The target is a class I SAM-dependent methyltransferase from Halomonas.

Target sequence: MNHGTYYERSKQLDLYPHLRESVERLTGELPRTAIDMGCGAGRNALFLVERGYRVHAFDHHPLAIERLQEAGKAHLGSSLFTSQARFDEFEYPPASLITACMSLFFCHPDVFTTVWHRLTQSLSSGGMFCGHFMGPDDTWAQDESRHLTIHTPATLSTLFADDYHVITLQEQSRAGMTLMGKNKHWHTYSAILQKR

Starting nanobody, numbered sequentially like the target: QVQLVESGGGLVQAGGSLRLSCAASGSSLRFYIVGWYRQAPGKQRDFLAVITTDGSTKYADSVKGRFTISRDNAKNTAYLQMNSLKVEDTAVYYCAAQFPFDHVVIYWGQGTQVTVSS

Modelled complex:
Amino acid sequence: MNHGTYYERSKQLDLYPHLRESVERLTGELPRTAIDMGCGAGRNALFLVERGYRVHAFDHHPLAIERLQEAGKAHLGSSLFTSQARFDEFEYPPASLITACMSLFFCHPDVFTTVWHRLTQSLSSGGMFCGHFMGPDDTWAQDESRHLTIHTPATLSTLFADDYHVITLQEQSRAGMTLMGKNKHWHTYSAILQKR
Amino acid sequence: QVQLVESGGGLVQAGGSLRLSCAASGSSLRFYIVGWYRQAPGKQRDFLAVITTDGSTKYADSVKGRFTISRDNAKNTAYLQMNSLKVEDTAVYYCAAQFPFDHVVIYWGQGTQVTVSS
């Protein structure tokens, strides 16, 4: 077994089991419409398209949108809809599933509350949110110039209290390394939430 | 997603040169940051060089001036030109790719052996 390659990818790809669980918890009564916030390489968007979802995917980086359009070309305009937008620029359509995996903590703290309210309002009763939040021990959380939105278990509890039933909240804290060989400590919370 | 296959490794005498290739499939390499790494027996995997999507490069101090990373997006391939090879360069060499806005997932090749004899 190639321990280094498989282990690193497996830990990073834990998002798929978490996303897969969210899909499995949705009943067949809700429309299969999803939003992929900060879609990046498009992995979540394409996973959902393959499972019959109409997916609205957005990212502020034009290369991310170009990559997703290349990979999902057969689905564009039918089950895959892409937008180049920041979190506070995107117009959130109604959805039964919202995914923000390794993305939402890049939302600027000054607009985070607005973005959270918008995505919460767009999510159907009984719908699912699946995503990650960044904790204070993350290497990037110490760099104020990044303007990341950082949470603790207490602030997450407050964030979720009024509108969500918390299905899963799992803390991950581990050492890692960037592609450029720099040390990176990851501190994240993986969440599966169901809208009341 | 992207799959990577390294080639061009082999046996070379000290002072010699090798060019490693990293052929990509399943996705266009133009979307990815590409890096080269090596791992000698019993040691951790070491960073050597990286090339960004816009062509900017960075090198580890141990190889600067001797190694050159490049890419040919039309051939969906990245390269590591290794000159003035030393015995301590003996290792398995890996290429890796990461989408610049996916801060978590790194795709690795299987590796190619480089052996430098004195």

All structures and binding outcomes here are computed predictions, not laboratory measurements.

## Design 1

Binder Ser28 hydrogen-bonds to target Glu70, while binder Arg30 and Asp102 form salt bridges with target Glu66 and Arg43. Are S28G, R30Y and D102Y together enhancing, neutral or detrimental?

Strongly detrimental to predicted affinity. No reliable pose emerges, so blaming the lost polar contacts is only a guess. The starting design remains the reference, the best so far.

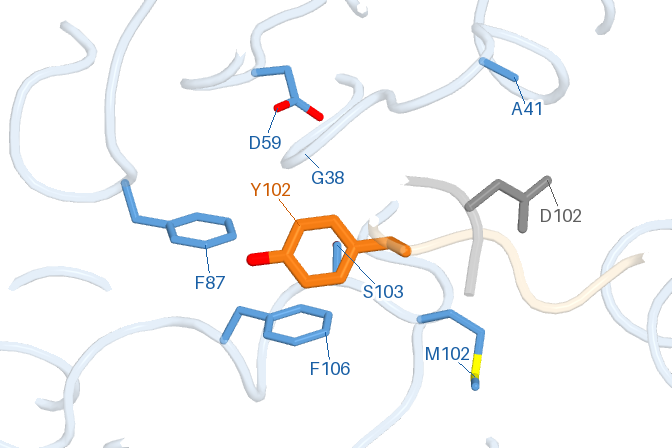
D102Y overlaid on the reference pose near target Asp59, Met102 and Phe106, with the old side chain gray, the new orange and the target blue. Here and below, any dashes link polar atoms that lie close in one sampled model; the text counts only contacts that most of the models share.

## Design 2

In CDR3, binder His103 touches target Phe106, Trp140 and Trp186, and binder Val105 touches target Arg43. What happens with H103Y and V105T?

Predicted binding stays put, as does the reference. Tyr103 keeps the same aromatic neighbours, suggesting that either ring fits, while Thr105 only grazes target Asp14 and Arg43.

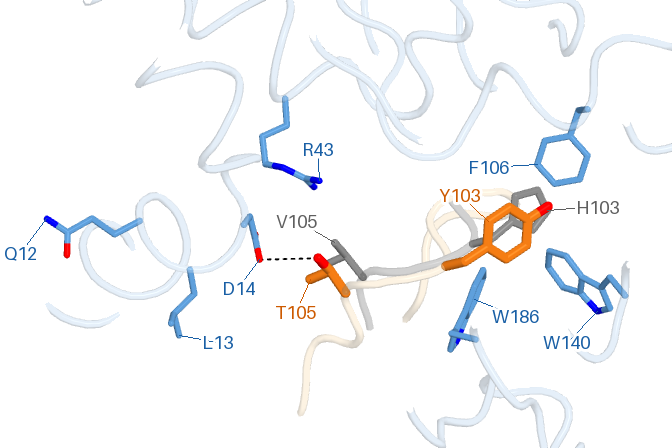
H103Y and V105T with target Arg43, Phe106, Trp140 and Trp186.

## Design 3

In CDR1, binder Ser27, Ser28 and Arg30 make polar contacts with target Arg67, Glu70 and Glu66, respectively. Are S27M, S28W and R30Y harmful or helpful?

Harmful, the prediction says, and they are dropped. Bulky replacements for the serines may crowd the target helix, but the pose is too uncertain to tell.

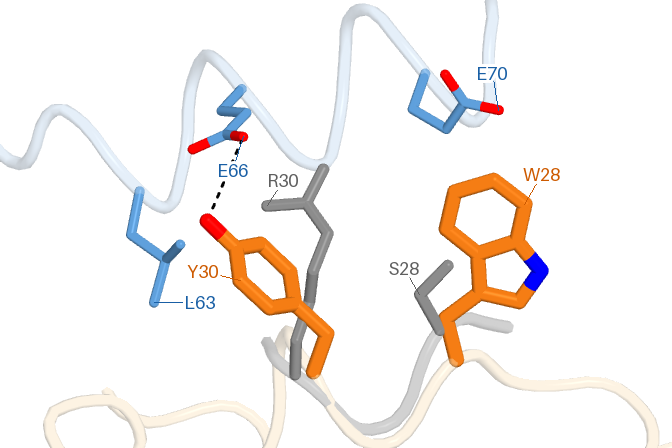
R30Y and S28W with target Leu63, Glu66 and Glu70.

## Design 4

Binder Asp102 pairs with target Arg43, and binder His103 sits among target aromatics. Does the D102E, H103I variant bind more tightly than the reference?

No; predicted binding is weaker, and the reference stands. With no dependable pose, the cause is open, though isoleucine may be a poor substitute for a flat ring.

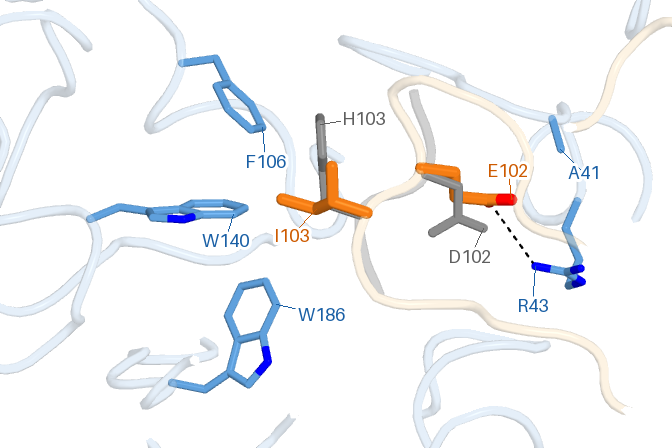
H103I and D102E with target Arg43, Phe106, Trp140 and Trp186.

## Design 5

Binder Arg30 pairs with target Glu66, and binder Phe31 lies against target Leu63, Glu66, Arg67 and Glu70. How would you classify R30Y with F31Y?

Strongly enhancing for predicted affinity, making this the new reference. Tyr30 touches target Leu63 and hydrogen-bonds to Glu66; Tyr31 keeps the old packing and hydrogen-bonds to target Glu70. Binder Ser28 and Tyr32 lose their hydrogen bonds. Tyrosine probably suits this helix by both covering its surface and engaging its carboxylates.

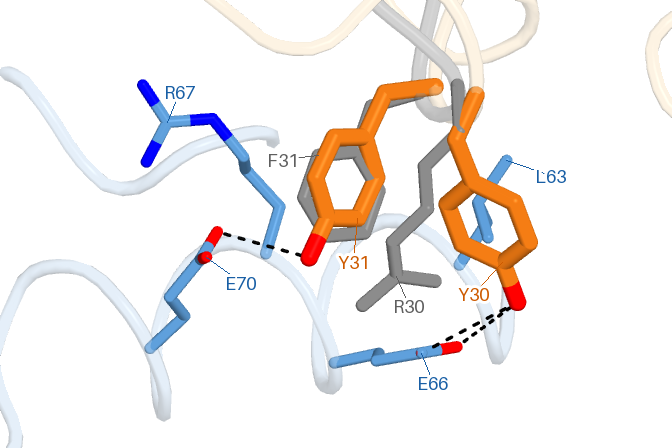
F31Y and R30Y with target Leu63, Glu66, Arg67 and Glu70.

## Design 6

Binder Tyr30 engages target Leu63 and Glu66, while binder Asp102 now has no lasting contact. What follows from Y30W and D102F?

Predicted binding falls sharply, and both are discarded. No trustworthy pose explains it, but tryptophan lacks tyrosine's hydroxyl, and phenylalanine may be too bulky at 102.

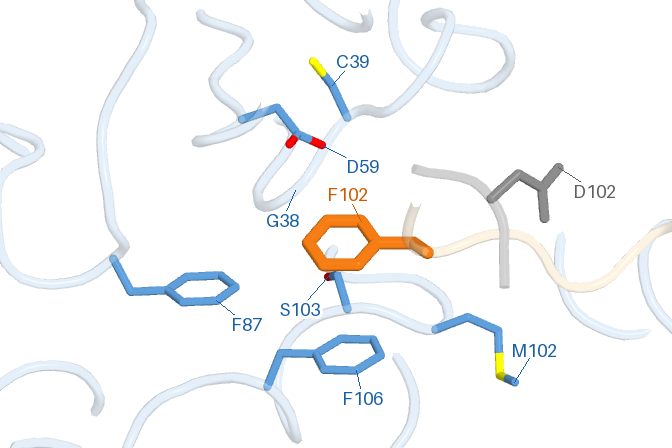
D102F overlaid on the reference pose near target Asp59, Met102 and Phe106.

## Design 7

Binder Tyr30 still engages target Leu63 and Glu66, and binder Ile106 touches target Leu179. Do Y30R and I106W help or harm?

They do great harm to the modelled complex and are not kept. Arg30 regains its salt bridge to target Glu66, and Trp106 spreads across target Met177, Thr178 and Leu179. Since position 106 gains contact, losing the ring at 30 is the likelier cause.

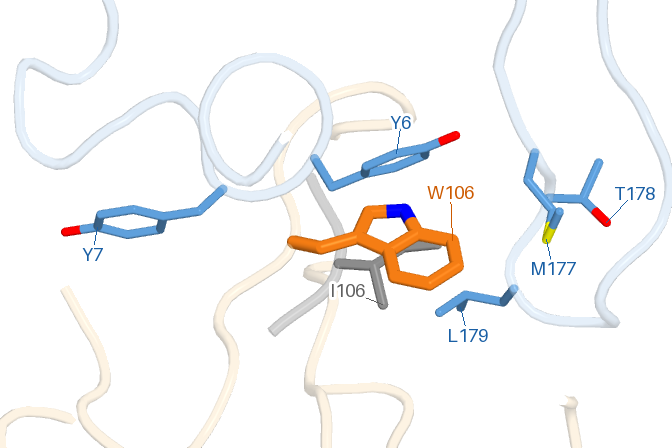
I106W with target Met177, Thr178 and Leu179.

## Design 8

Binder Ser27 grazes target Arg67, and binder Phe101 nestles among target Gly40, Ala41, His61, Leu63 and Ala64. Do S27R and F101Y tighten binding?

No; it is predicted to be far weaker, so the reference holds. Arg27 brings positive charge beside target Arg67, and Tyr101 retains only target His61. Repulsion and a hydroxyl that fits poorly in a snug pocket could both contribute.

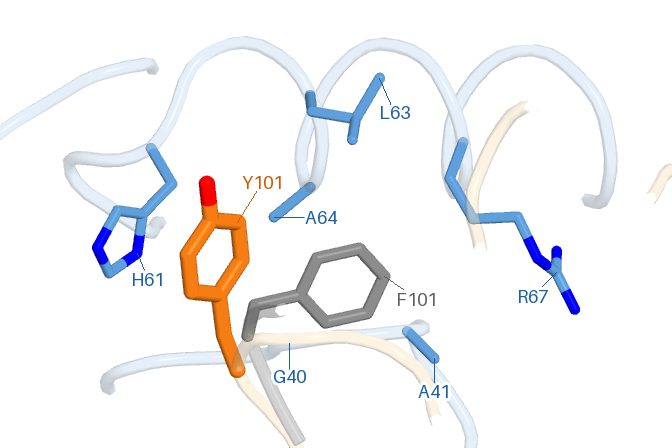
F101Y with target Gly40, Ala41, His61, Leu63 and Ala64.

## Design 9

Binder Phe99 rests on target Ala41 and Arg67, and binder Val104 on target Met102 and Trp186. Do F99Y and V104W enhance affinity, reduce it or leave it alone?

They enhance predicted affinity, and this design becomes the reference. Tyr99 adds a hydrogen bond to target Arg67. Trp104 adds packing against target Phe106 and a backbone hydrogen bond with target Tyr6. Both keep their old partners, and either could account for the gain.

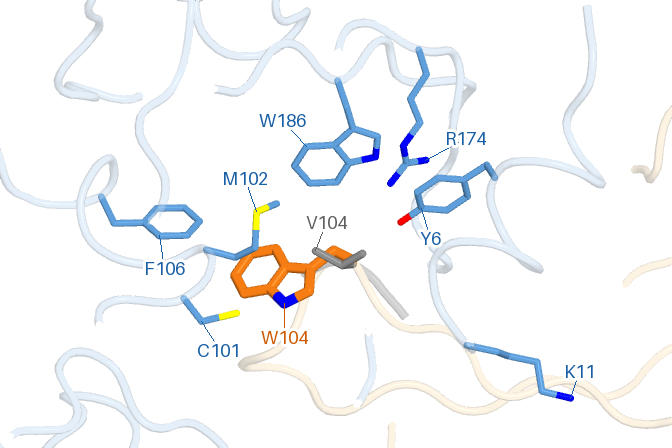
V104W with target Tyr6, Met102, Phe106 and Trp186.

## Design 10

Binder Ala97 brushes target Leu179, binder Phe101 fills the pocket by target His61, and binder Ile106 touches target Thr178 and Leu179. What do A97S, F101L and I106T do?

Expected binding drops steeply, so none is retained. The pose is unreliable, but each mutation makes a nonpolar side chain smaller or more polar, plausibly weakening packing.

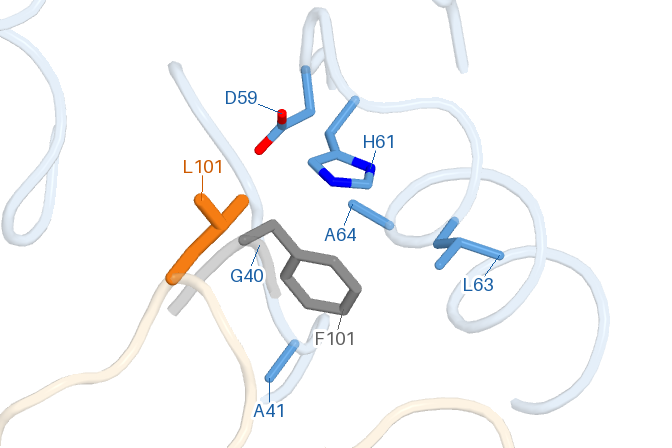
F101L with target Gly40, Ala41, His61, Leu63 and Ala64.

## Design 11

Binder Ile33 contacts target Leu179 and Met180, and binder Tyr99 touches target Ala41 and hydrogen-bonds to Arg67. Are I33W and Y99W helpful or harmful?

Very harmful in the prediction; the reference is unchanged. The tryptophans keep the same neighbours, but the pose shifts, the bond to target Arg67 disappears, and binder Tyr37 loses its hydrogen bond to the backbone of target Leu179. The added bulk may displace the binder.

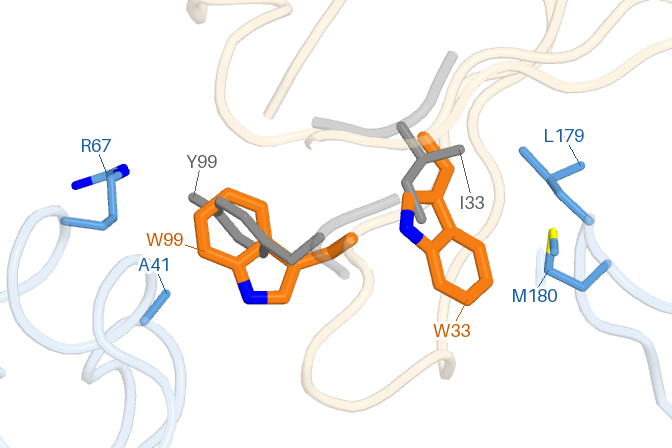
Y99W and I33W with target Ala41, Arg67, Leu179 and Met180.

## Design 12

Binder Tyr30 and Tyr31 hydrogen-bond to target Glu66 and Glu70, and binder Thr53 in CDR2 touches target Leu63. Does the Y30N, Y31F, T53L variant bind more tightly?

No; modelled binding is weaker, and it is set aside. Asn30 makes no lasting contact, Phe31 packs but cannot hydrogen-bond, and Leu53 hardly reaches target Leu63. This again suggests that the tyrosines' reach and hydroxyls matter.

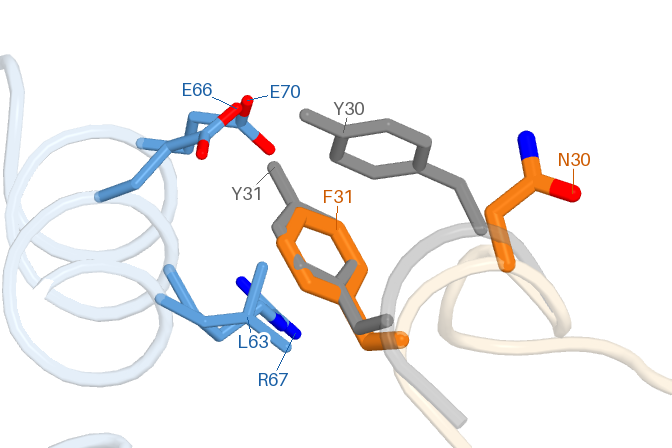
Y31F and Y30N with target Leu63, Glu66, Arg67 and Glu70.

## Design 13

Binder Val50 touches target Met180, which binder Lys58 just brushes, and binder Ile106 contacts target Thr178 and Leu179. Are V50Y, K58T and I106W enhancing, neutral or detrimental?

Enhancing, by prediction, giving a new reference. Tyr50 settles on target Leu179, Trp106 extends to target Met177, and Thr58 stays marginal. Larger rings probably cover this nonpolar stretch better. No mutation is isolated, but I106W's presence here supports suspecting Y30R in Design 7.

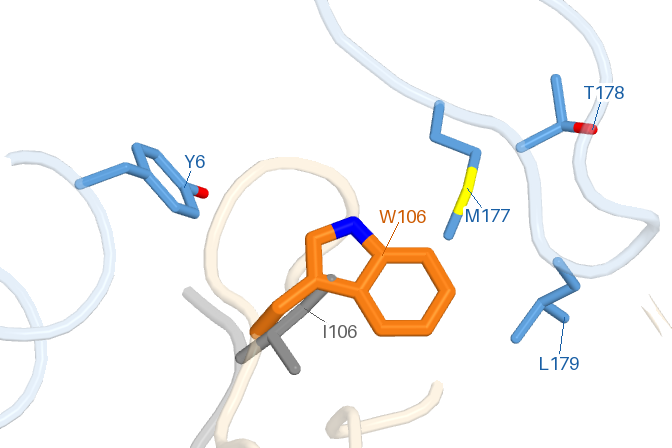
I106W with target Met177, Thr178 and Leu179.

## Design 14

Binder Tyr31 lies across target Glu66, Arg67 and Glu70, while binder Tyr107 has no lasting contact. How does binding respond to Y31R and Y107S?

Predicted binding decreases, and the reference stays. Arg31 forms salt bridges with both target glutamates but sits close to target Arg67, and Ser107 makes no steady contact. Repulsion and the missing ring may outweigh the new charge pairs.

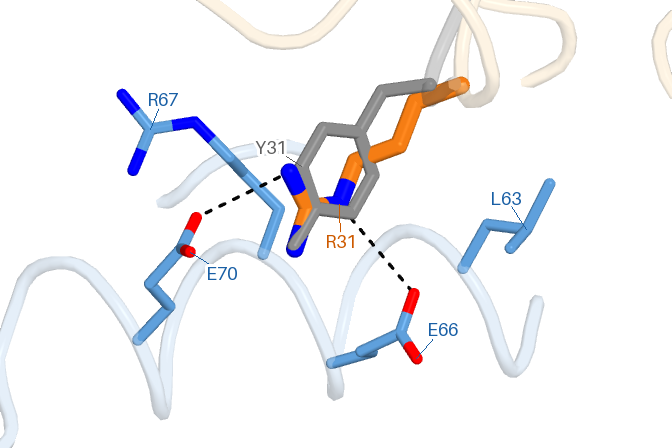
Y31R with target Glu66, Arg67 and Glu70.

## Design 15

Binder Tyr31 hydrogen-bonds to target Glu70, and binder Pro100 leans on target His61. Do Y31K and P100K harm or help?

They badly harm predicted binding and are rejected. No credible pose is found. Lys31 may suffer beside target Arg67 as arginine seems to, and losing proline may loosen CDR3.

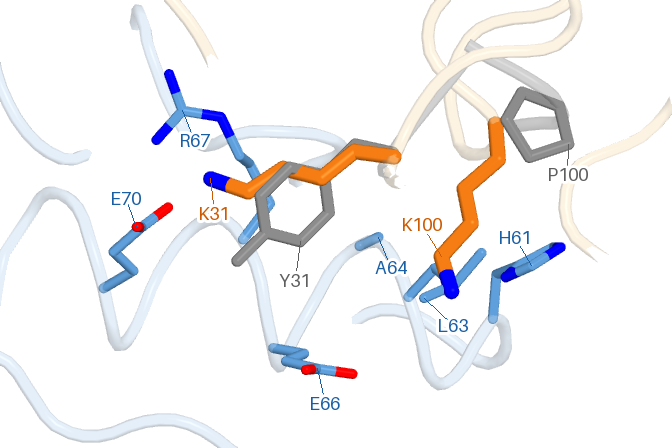
Y31K and P100K overlaid on the reference pose near target His61, Glu66, Arg67 and Glu70.

## Design 16

Binder Tyr30 and Tyr99 hydrogen-bond to target Glu66 and Arg67, and binder Phe101 occupies the pocket by target His61. Do Y30I, Y99S and F101V give tighter binding?

No; computed binding is weaker, and the reference holds. Ile30 loses steady contact, Ser99 scarcely reaches target Arg67, and Val101 stays in the pocket but loses target Ala41. The smaller side chains apparently cannot replace the rings.

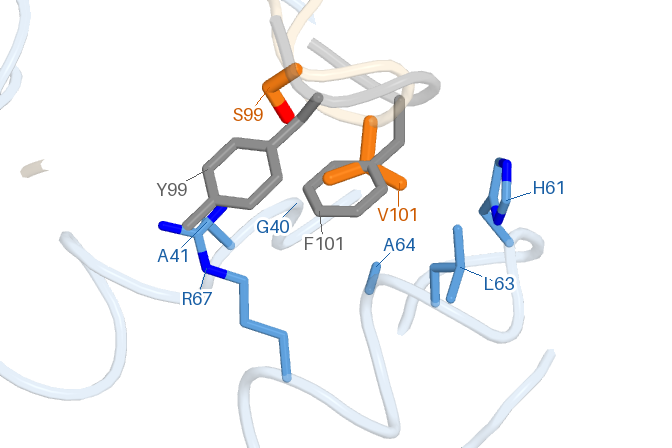
F101V and Y99S with target Ala41, His61, Leu63 and Arg67.

## What does this target want?

Design 13 is the best overall, carrying R30Y, F31Y, V50Y, K58T, F99Y, V104W and I106W. It is predicted to bind far better than the start, with a confidently modelled interface.

Final sequence: QVQLVESGGGLVQAGGSLRLSCAASGSSLYYYIVGWYRQAPGKQRDFLAYITTDGSTTYADSVKGRFTISRDNAKNTAYLQMNSLKVEDTAVYYCAAQYPFDHWVWYWGQGTQVTVSS

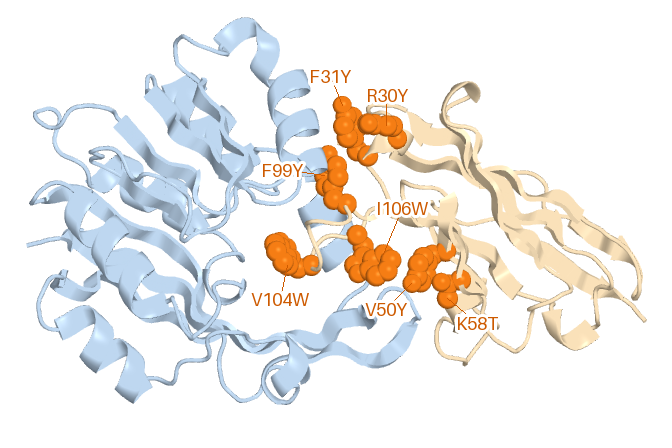
The final complex, with the target pale blue, the binder pale orange and side chains that differ from the start as orange spheres.

The predictions favor aromatic side chains matched to each site, though mutations were always tested in groups. Tyrosines at binder positions 30, 31 and 99 both pack and hydrogen-bond along the helix bearing target Glu66, Arg67 and Glu70. Binder Phe101 suits the pocket by target His61, while binder His103 and Trp104 meet the nonpolar cluster around target Trp186. Binder Ile33, Tyr37, Phe47, Tyr50 and Trp106 cover target Met177 through Met180.

The predictions argue against positive charge near target Arg67, trading the tyrosines for smaller residues, and tryptophan at binder positions 30, 33 or 99. They also favor keeping binder Ser28, Phe101 and Asp102, since every design that replaced one fared worse.